Interviewer: The target is a DUF7768 domain-containing protein, and the binder is a nanobody. The target sequence is: MAEFKHRALGLNQKNKVIFIAMSKHLFYFRRHAVKYVLEKGYSPISQFGIFDYFVTDTVDRNTVVIANNNLIRVSDEMWVFGPISDGVLAEIELVKEWEKPIKYFKITREKDIQEVEEVKNKEDLEFESLDLKKAFFKLN
The starting nanobody, its residues numbered straight along the chain, is: EVQLVESGGGQVETGGSLRLSCQASGSLDSIYITAWFRQRPGKEREFVATILSINNRTTYGSSVKGRFTISRDNAKSTVYLQMNSLKPEDTAVYYCYAILFQDSSWGQGTQVTVSS

Predicted starting complex, target first:
């Protein structure tokens, strides 16, 4: 009897699930963030890929929020890309409540190529506003 | 986008108390973080207090800690700032700020004036 064989069935290695947090103003970078997480050997969740404008326009807002929070809950870590926005600040506080690891990355540009660098020092974090920075350092 | 309406400002003597209210146009359950900021004459806007919706954890600016209390009433869709032991230095426009999923909003502000 021939054994059923499909390539995907043999690729069953478990790895960490990373929730990608980023400002809506960085929407153009969402696929680069996904690529970066994959190339680090992890499995990304990209909320912009799941909760697009059709979903957010046609589904009750609280239902979308509950779903997004549950995707964060099942993730192993959160990786924050680029300047911290209001929505990202809220997601950071949620992840901290659930005691999950958070890594921060800045988006840099060298010779017209956008790159990602991990930020290790909170003083080097970027924020979309001074008010968000003030709130972040009071909450963290 | 949520609308925020502040009220409860006014004039009060040094040592007095006021309670500010921030009423949201929708349920507070959709709001992750509510904050109060203030802008004193000639100064940058400064952080006053926050309340997190998930666990009601509160945080205060150093100049108001121990004197001000932030709280929420979900039934009224309202966040409060109880201000006690007011000083002339507390004279400012007080702003409510709310962070939601992929959105945020500022109130219009309410004036608090503390006379000597």
């Amino acid at each position: 009897m021939a054994e059923f064989k499909h390539r995907a069935l043999g690729l069953n290695q478990k790895n960490k699930v990373i929730f990608i947090a980023m400002s809506k103003h960085l929407f153009y970078f969402r696929r680069h963030a996904v690529k970066y997480v994959l190339e680090k050997g992890y499995s990304p969740i990209s909320q912009f890929g799941i909760f697009d404008y059709f979903v957010t326009d046609t589904v009750d807002r609280n239902t979308v929020v509950i779903a997004n929070n549950n995707l964060i809950r099942v993730s192993d870590e959160m990786w924050v890309f680029g300047p911290i926005s209001d929505g990202v600040l809220a997601e950071i506080e949620l992840v901290k409540e659930w005691e999950k690891p958070i890594k921060y990355f800045k988006i840099t540009r060298e010779k017209d190529i956008q790159e990602v660098e991990e930020v290790k020092n909170k003083e080097d974090l970027e924020f979309e506003s001074l008010d968000l920075k003030k709130a972040f350092f009071k909450l963290n | 986008e949520v609308q925020l309406v502040e009220s409860g400002g006014g004039q009060v003597e040094t040592g007095g108390s006021l309670r500010l209210s921030c009423q949201a146009s929708g349920s507070l359950d959709s709001i992750y973080i509510t904050a109060w900021f203030r802008q004193r004459p000639g100064k940058e806007r400064e952080f006053v207090a926050t309340i997190l919706s998930i666990n009601n954890r509160t945080t205060y600016g150093s100049s108001v800690k121990g004197r001000f209390t932030i709280s929420r009433d979900n039934a009224k869709s309202t966040v409060y700032l109880q201000m006690n032991s007011l000083k002339p230095e507390d004279t400012a426009v007080y702003y409510c700020y709310a962070i939601l999923f992929q959105d945020s909003s500022w109130g219009q502000g309410t004036q608090v004036t503390v006379s000597s």
Everything said here about structure and binding is computed by a structure prediction model, not measured, and real binding may differ. The first mutant carries three mutations: lysine in place of Tyr32 in CDR1, lysine in place of Arg57 in CDR2, and glutamine in place of Leu100 in CDR3. How does it fare?

Designer: It is predicted to impair binding severely, so the starting design stays the baseline. There, Tyr32 lies against the target's Val65, Asn69 and Ala90 and hydrogen-bonds to Asn69, while Arg57 forms a salt bridge with the target's Glu93. Leu100 makes only slight contact. In the mutant, the model can't place the binder with confidence. Losing the aromatic ring at 32 may contribute, but the three mutations aren't separated.

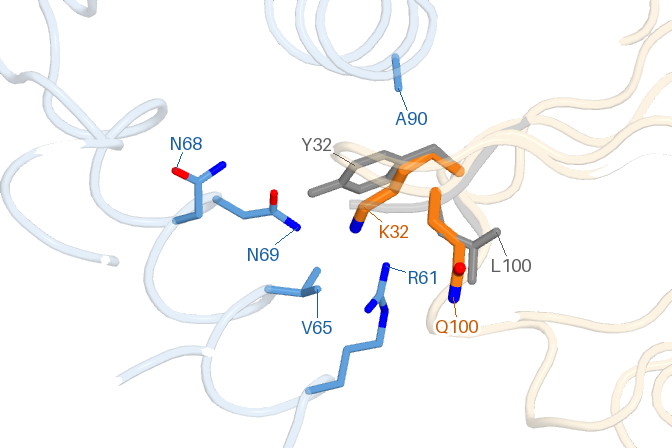
Lysine in place of Tyr32 and glutamine in place of Leu100, laid onto the earlier pose, with the old side chains gray, the new ones orange and target residues such as Val65, Asn69 and Ala90 blue. Here and below, any dashes link polar atoms that lie close in one sampled model; the text counts only contacts that most of the models share.

Interviewer: The next mutant has lysine in place of Arg57, lysine in place of Thr58, and glycine in place of Leu100.

Designer: This one comes out ahead in the prediction, and all three mutations enter the baseline. The contacts don't explain why. Arg57 gives up its salt bridge with the target's Glu93, and Lys57 finds no lasting partner. Position 58 has none before or after, and Gly100 only grazes the target's Arg61. Elsewhere, the binder's Asp103 gains a salt bridge with Arg61, while Gln102 loses a hydrogen bond to the target's Gln47. The credit belongs to the group.

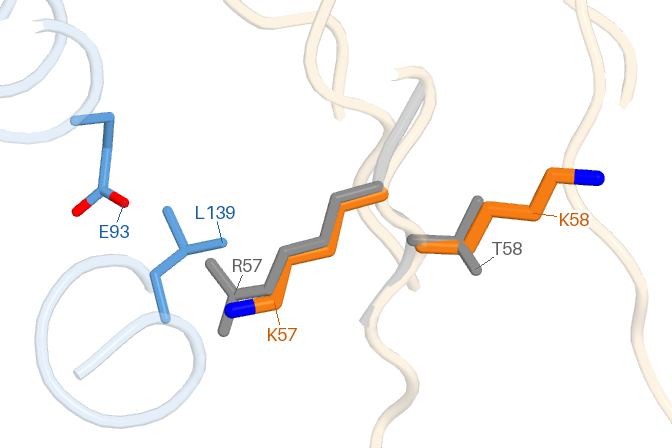
Lysine in place of Arg57 and of Thr58, near the target's Glu93 and Leu139.

Interviewer: Now a single mutation in CDR3: asparagine in place of Tyr97.

Designer: The predicted effect is strongly negative, and the baseline stands. Tyr97 rests on the target's Leu132, a greasy side chain. With Asn97, the binder has no reliable placement. Asparagine is smaller, polar and without a ring, so it is probably a poor substitute beside a leucine.

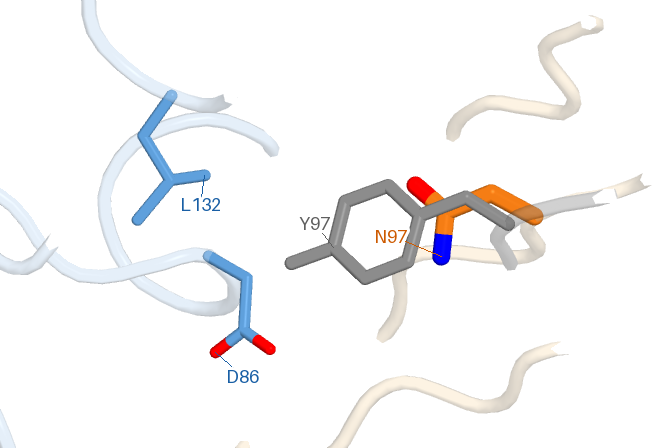
Asparagine in place of Tyr97, near the target's Asp86 and Leu132.

Interviewer: Two positions along, tyrosine in place of Ile99.

Designer: That mutation is predicted to be very harmful, so Ile99 remains. In the baseline, it sits against the target's Asp86. Tyr99 leaves the model unsure how the binder docks. Tyrosine is much bulkier than isoleucine, so a shortage of room is a plausible cause, though the contacts alone don't prove it.

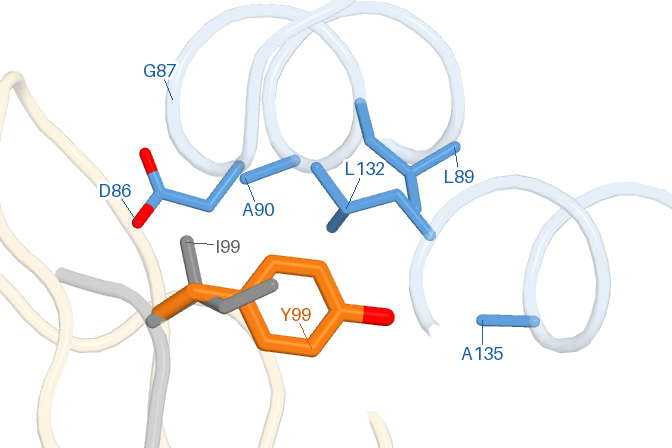
Tyrosine in place of Ile99, near the target's Asp86, Leu89 and Ala90.

Interviewer: Still in CDR3, methionine in place of Phe101.

Designer: It falls far behind in the prediction, and the baseline is unchanged. Phe101 nestles against the target's Val64, Val65 and Asn68, and its backbone hydrogen-bonds to Arg61. With Met101, the predicted docking becomes unreliable. Methionine is also hydrophobic, so greasiness alone doesn't seem to be enough; the flat aromatic ring may matter here.

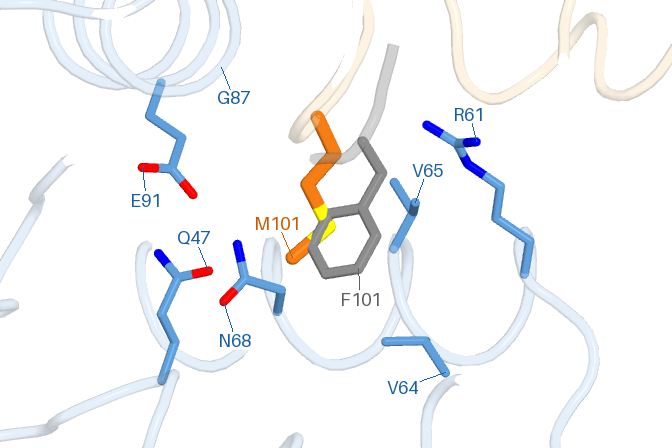
Methionine in place of Phe101, near the target's Arg61, Val64, Val65 and Asn68.

Interviewer: In CDR2, proline in place of Leu52.

Designer: Binding is predicted to suffer badly, and Leu52 stays. It lies against the carbon chain of the target's Glu93. Once Pro52 is there, the model settles on no trustworthy arrangement. Proline is shorter and stiffens the backbone, so it may disturb the loop as well as the contact.

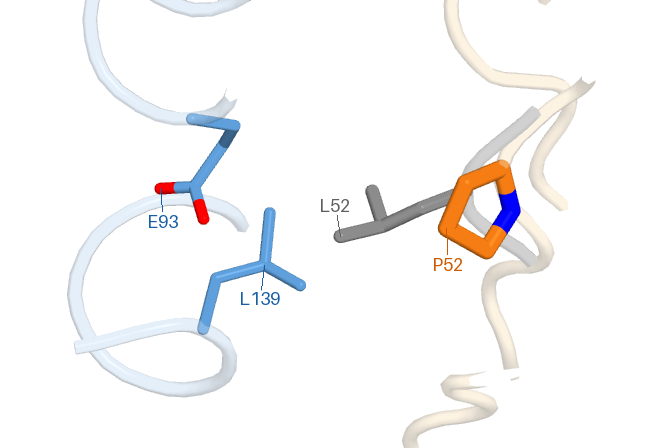
Proline in place of Leu52, laid onto the earlier pose, near the target's Glu93 and Leu139.

Interviewer: Another triple mutant: serine in place of Tyr32, glutamic acid in place of Thr50 in CDR2, and leucine in place of Phe101.

Designer: The predicted effect is negative again, and large; none of the three is kept. Tyr32 and Phe101 are both well-used aromatic residues, the first touching the target's Val65, Asn69 and Ala90, the second its Val64, Val65 and Asn68. Thr50 merely brushes Leu139. The mutant has no dependable pose. Removing two aromatic rings together is a likely cause, but the share of each mutation is unknown.

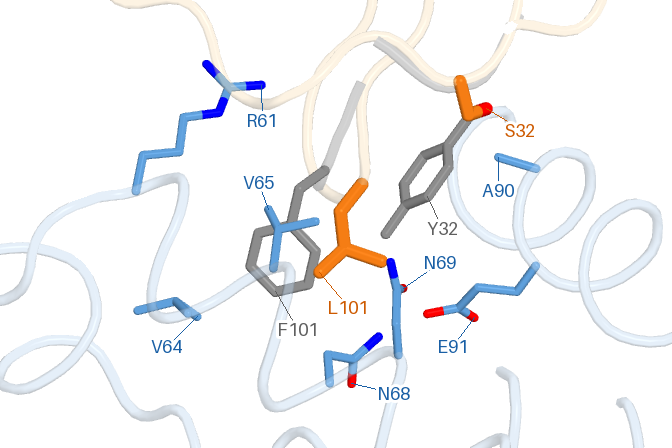
Leucine in place of Phe101 and serine in place of Tyr32, laid onto the earlier pose, near the target's Val64, Val65, Asn69 and Ala90.

Interviewer: Next, methionine in place of Leu52, glycine in place of Tyr97, and glutamine in place of Ile99.

Designer: Together they are predicted to be very harmful, and the baseline holds. Leu52 touches the target's Glu93, Tyr97 its Leu132, and Ile99 its Asp86. In the mutant, the model loses confidence in where the binder sits. Gly97 has no side chain to offer Leu132, which may be part of the problem, though the three effects can't be told apart.

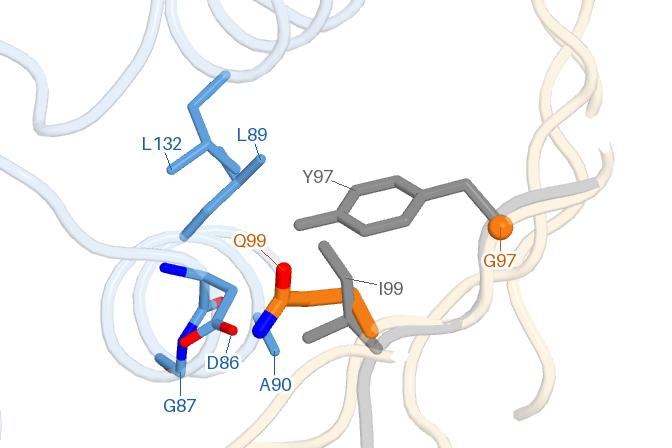
Glutamine in place of Ile99 and glycine in place of Tyr97, laid onto the earlier pose, near the target's Asp86, Ala90 and Leu132.

Interviewer: Glycine in place of Ser104, late in CDR3.

Designer: Here the mutant is predicted to improve binding, and Gly104 joins the baseline. Ser104 both touches and hydrogen-bonds to the target's Asp86. Gly104 has no side chain, yet its backbone still hydrogen-bonds to Asp86, and Tyr97 now does so too. Asp29 gains a hydrogen bond to the target's Asn62. Some contacts go: Tyr32 with Asn69, Ile33 with Ala90, and Ile54 with Leu94. Glycine's flexibility may help the loop settle.

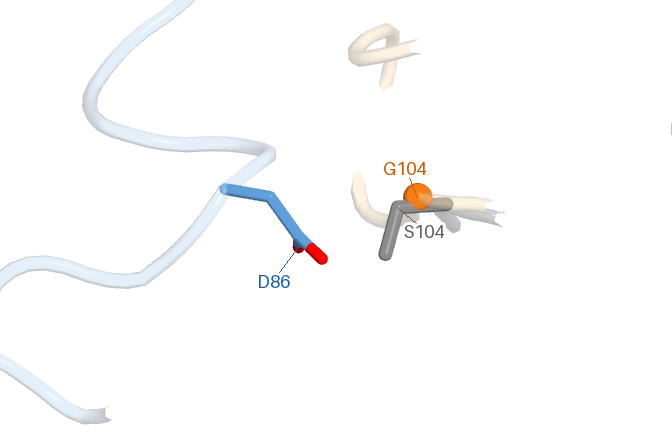
Glycine in place of Ser104, near the target's Asp86.

Interviewer: Leucine in place of Ile54, in CDR2.

Designer: It's predicted to be harmless, with no real difference from the baseline, which keeps Ile54. Both side chains lie along the target's Glu97. They're hydrophobic and the same size, differing only in where they branch, which probably explains the tie.

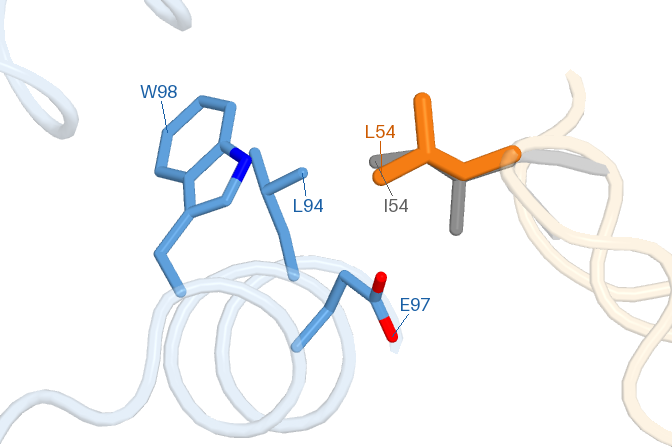
Leucine in place of Ile54, near the target's Leu94, Glu97 and Trp98.

Interviewer: Glycine in place of Thr50, also in CDR2.

Designer: The mutant comes out ahead in the prediction, and Gly50 is carried forward. Thr50 only brushes the target's Leu139, and Gly50 doesn't keep even that, so little is given up directly. Around it, Tyr32 regains Asn69, Leu52 reaches Glu97, and Ile54 moves from Glu97 to Trp98. Asn55 loses its packing against Glu97, and Asp29 its packing against Asn62. A smaller residue may let the neighbouring loop shift, but that's only an inference.

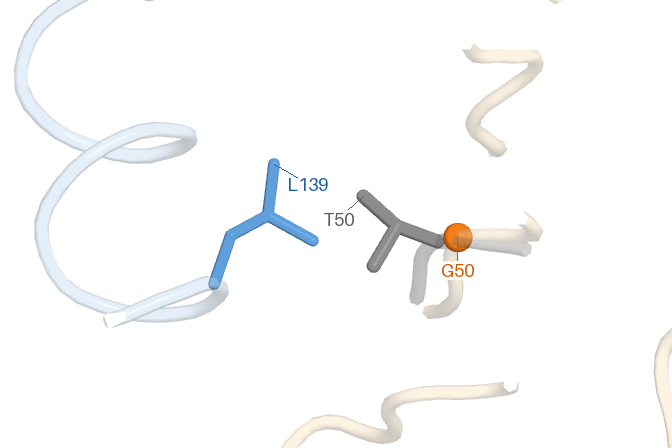
Glycine in place of Thr50, near the target's Leu139.

Interviewer: Three at once: threonine in place of Lys57, methionine in place of Ile99, and arginine in place of Gly100.

Designer: This mutant is predicted to impair binding heavily, so nothing changes in the baseline. There, Lys57 now forms a salt bridge with the target's Glu97, Ile99 lies against Asp86 and Ala90, and Gly100 makes only faint contact. The mutant gives no confident placement. Thr57 can't replace the lost positive charge, and Arg100 puts a bulky one near the target's own Arg61. Either could hurt; the prediction doesn't say which does.

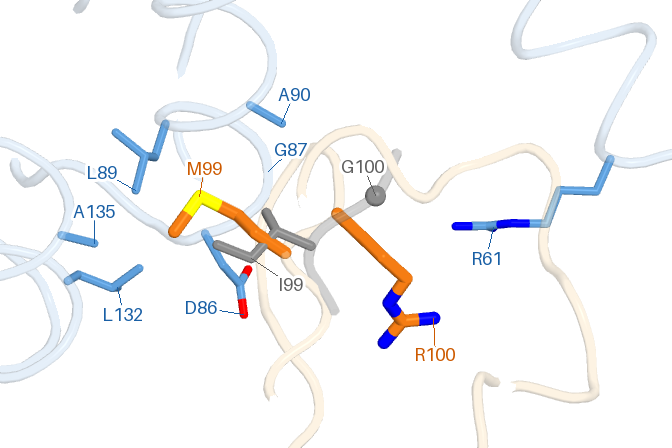
Methionine in place of Ile99 and arginine in place of Gly100, laid onto the earlier pose, near the target's Arg61, Asp86 and Ala90.

Interviewer: Arginine in place of Tyr97, leucine in place of Gln102, and serine in place of Asp103.

Designer: It lands far behind in the prediction, and the baseline remains. Arg97 gains a salt bridge with the target's Asp86 but gives up Leu132. Leu102 keeps its backbone hydrogen bond to Lys24 and its contact with Phe48, but loses Gln47. Ser103 loses the salt bridge Asp103 makes with Lys24, though it also removes a negative charge close to Asp86. Ser30 and Phe101 lose contacts too. The one new salt bridge apparently doesn't offset the combined losses.

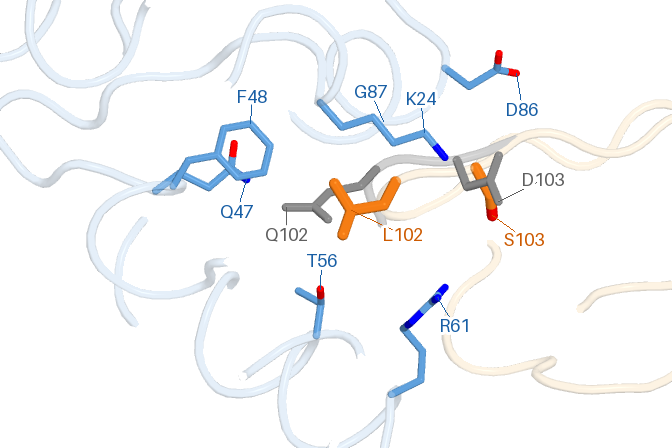
Leucine in place of Gln102 and serine in place of Asp103, near the target's Lys24, Gln47, Phe48 and Asp86.

Interviewer: Leucine in place of Ile54 again, now on the newer baseline.

Designer: Once more the predicted effect is neutral, and Ile54 stays. Ile54 rests on the target's Trp98, while Leu54 touches Leu94, Glu97 and Trp98. The extra contacts bring no predicted gain, perhaps because the two side chains are so alike.

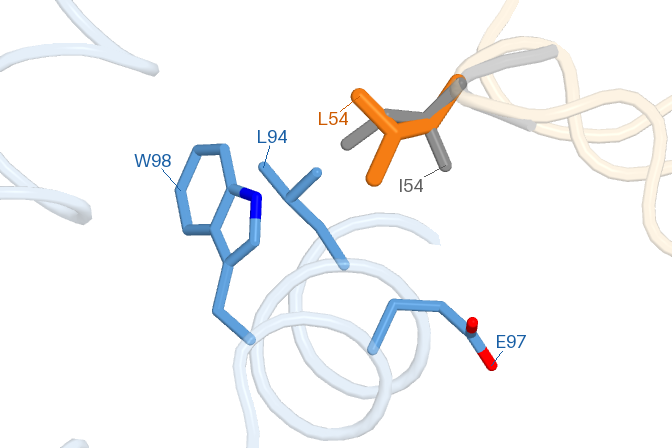
Leucine in place of Ile54 on the newer baseline, near the target's Leu94, Glu97 and Trp98.

Interviewer: Aspartic acid in place of Ser30 in CDR1, with tryptophan in place of Ile54 and threonine in place of Lys57.

Designer: The predicted effect is strongly negative, and the baseline is kept. Ser30 hydrogen-bonds to the target's Arg61, Ile54 lies on Trp98, and Lys57 pairs with Glu97. In the mutant, no docking is predicted with confidence. Losing the charge at 57 and adding tryptophan's bulk at 54 are both possible causes, but they aren't isolated.

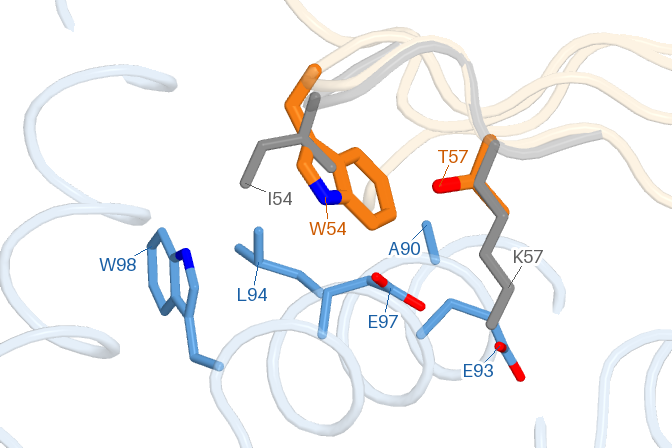
Tryptophan in place of Ile54 and threonine in place of Lys57, laid onto the earlier pose, near the target's Glu93, Glu97 and Trp98.

Interviewer: And glutamine in place of Ile33, in CDR1?

Designer: It is predicted to be very harmful, and Ile33 stays. It sits among the target's Leu89, Glu93 and Leu139. With Gln33, the model finds no convincing pose. A polar side chain probably fits poorly beside two leucines.

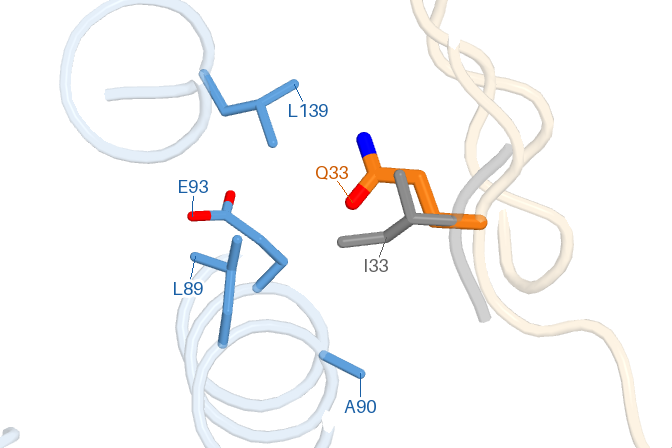
Glutamine in place of Ile33, laid onto the earlier pose, near the target's Leu89, Ala90, Glu93 and Leu139.

Interviewer: Which design is the overall best?

Designer: The baseline as it now stands, with Gly50, Lys57, Lys58, Gly100 and Gly104. It is predicted to bind far better than the starting design. Its sequence is: EVQLVESGGGQVETGGSLRLSCQASGSLDSIYITAWFRQRPGKEREFVAGILSINNKKTYGSSVKGRFTISRDNAKSTVYLQMNSLKPEDTAVYYCYAIGFQDGSWGQGTQVTVSS

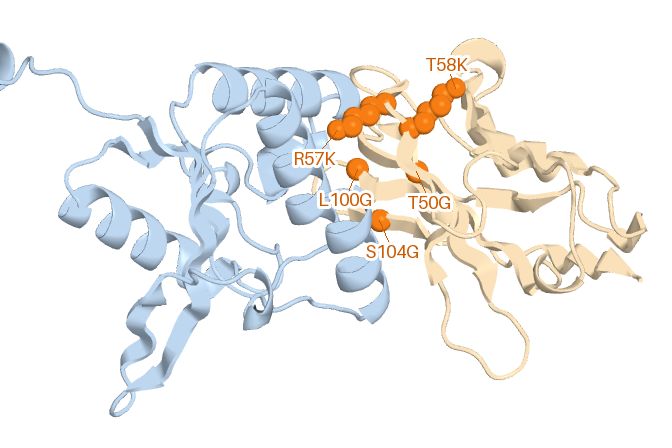
The whole complex, target pale blue and nanobody pale orange, with the side chains that differ from the start as orange spheres.

Interviewer: So what does this target want from a binder?

Designer: The predictions favor hydrophobic side chains at the centre. Position 33 wants a greasy residue like isoleucine, not glutamine. Position 99 favors isoleucine over bulky tyrosine. Phenylalanine at 101 and tyrosine at 97 look hard to replace: every substitute tried falls far behind, though only methionine at 101 and asparagine at 97 are tested alone. Tyr32 looks valuable too, but its mutations always come with others.

In CDR2, leucine suits 52, and proline should be avoided. Position 54 accepts isoleucine or leucine equally. A positive charge at 57 faces the target's Glu93 and Glu97; threonine there appears only in failing groups, so that lesson is tentative.

Glycine is favored at 50 and 104, each on its own evidence. At 100 it arrives within a successful group, so its own share is unknown. Finally, the framework residues Phe37, Glu44, Arg45, Phe47 and Trp106 contact the target's last helices, with Glu44 pairing with Lys134 and Arg45 with Asp131. No mutation tests them, so keeping them is the cautious choice.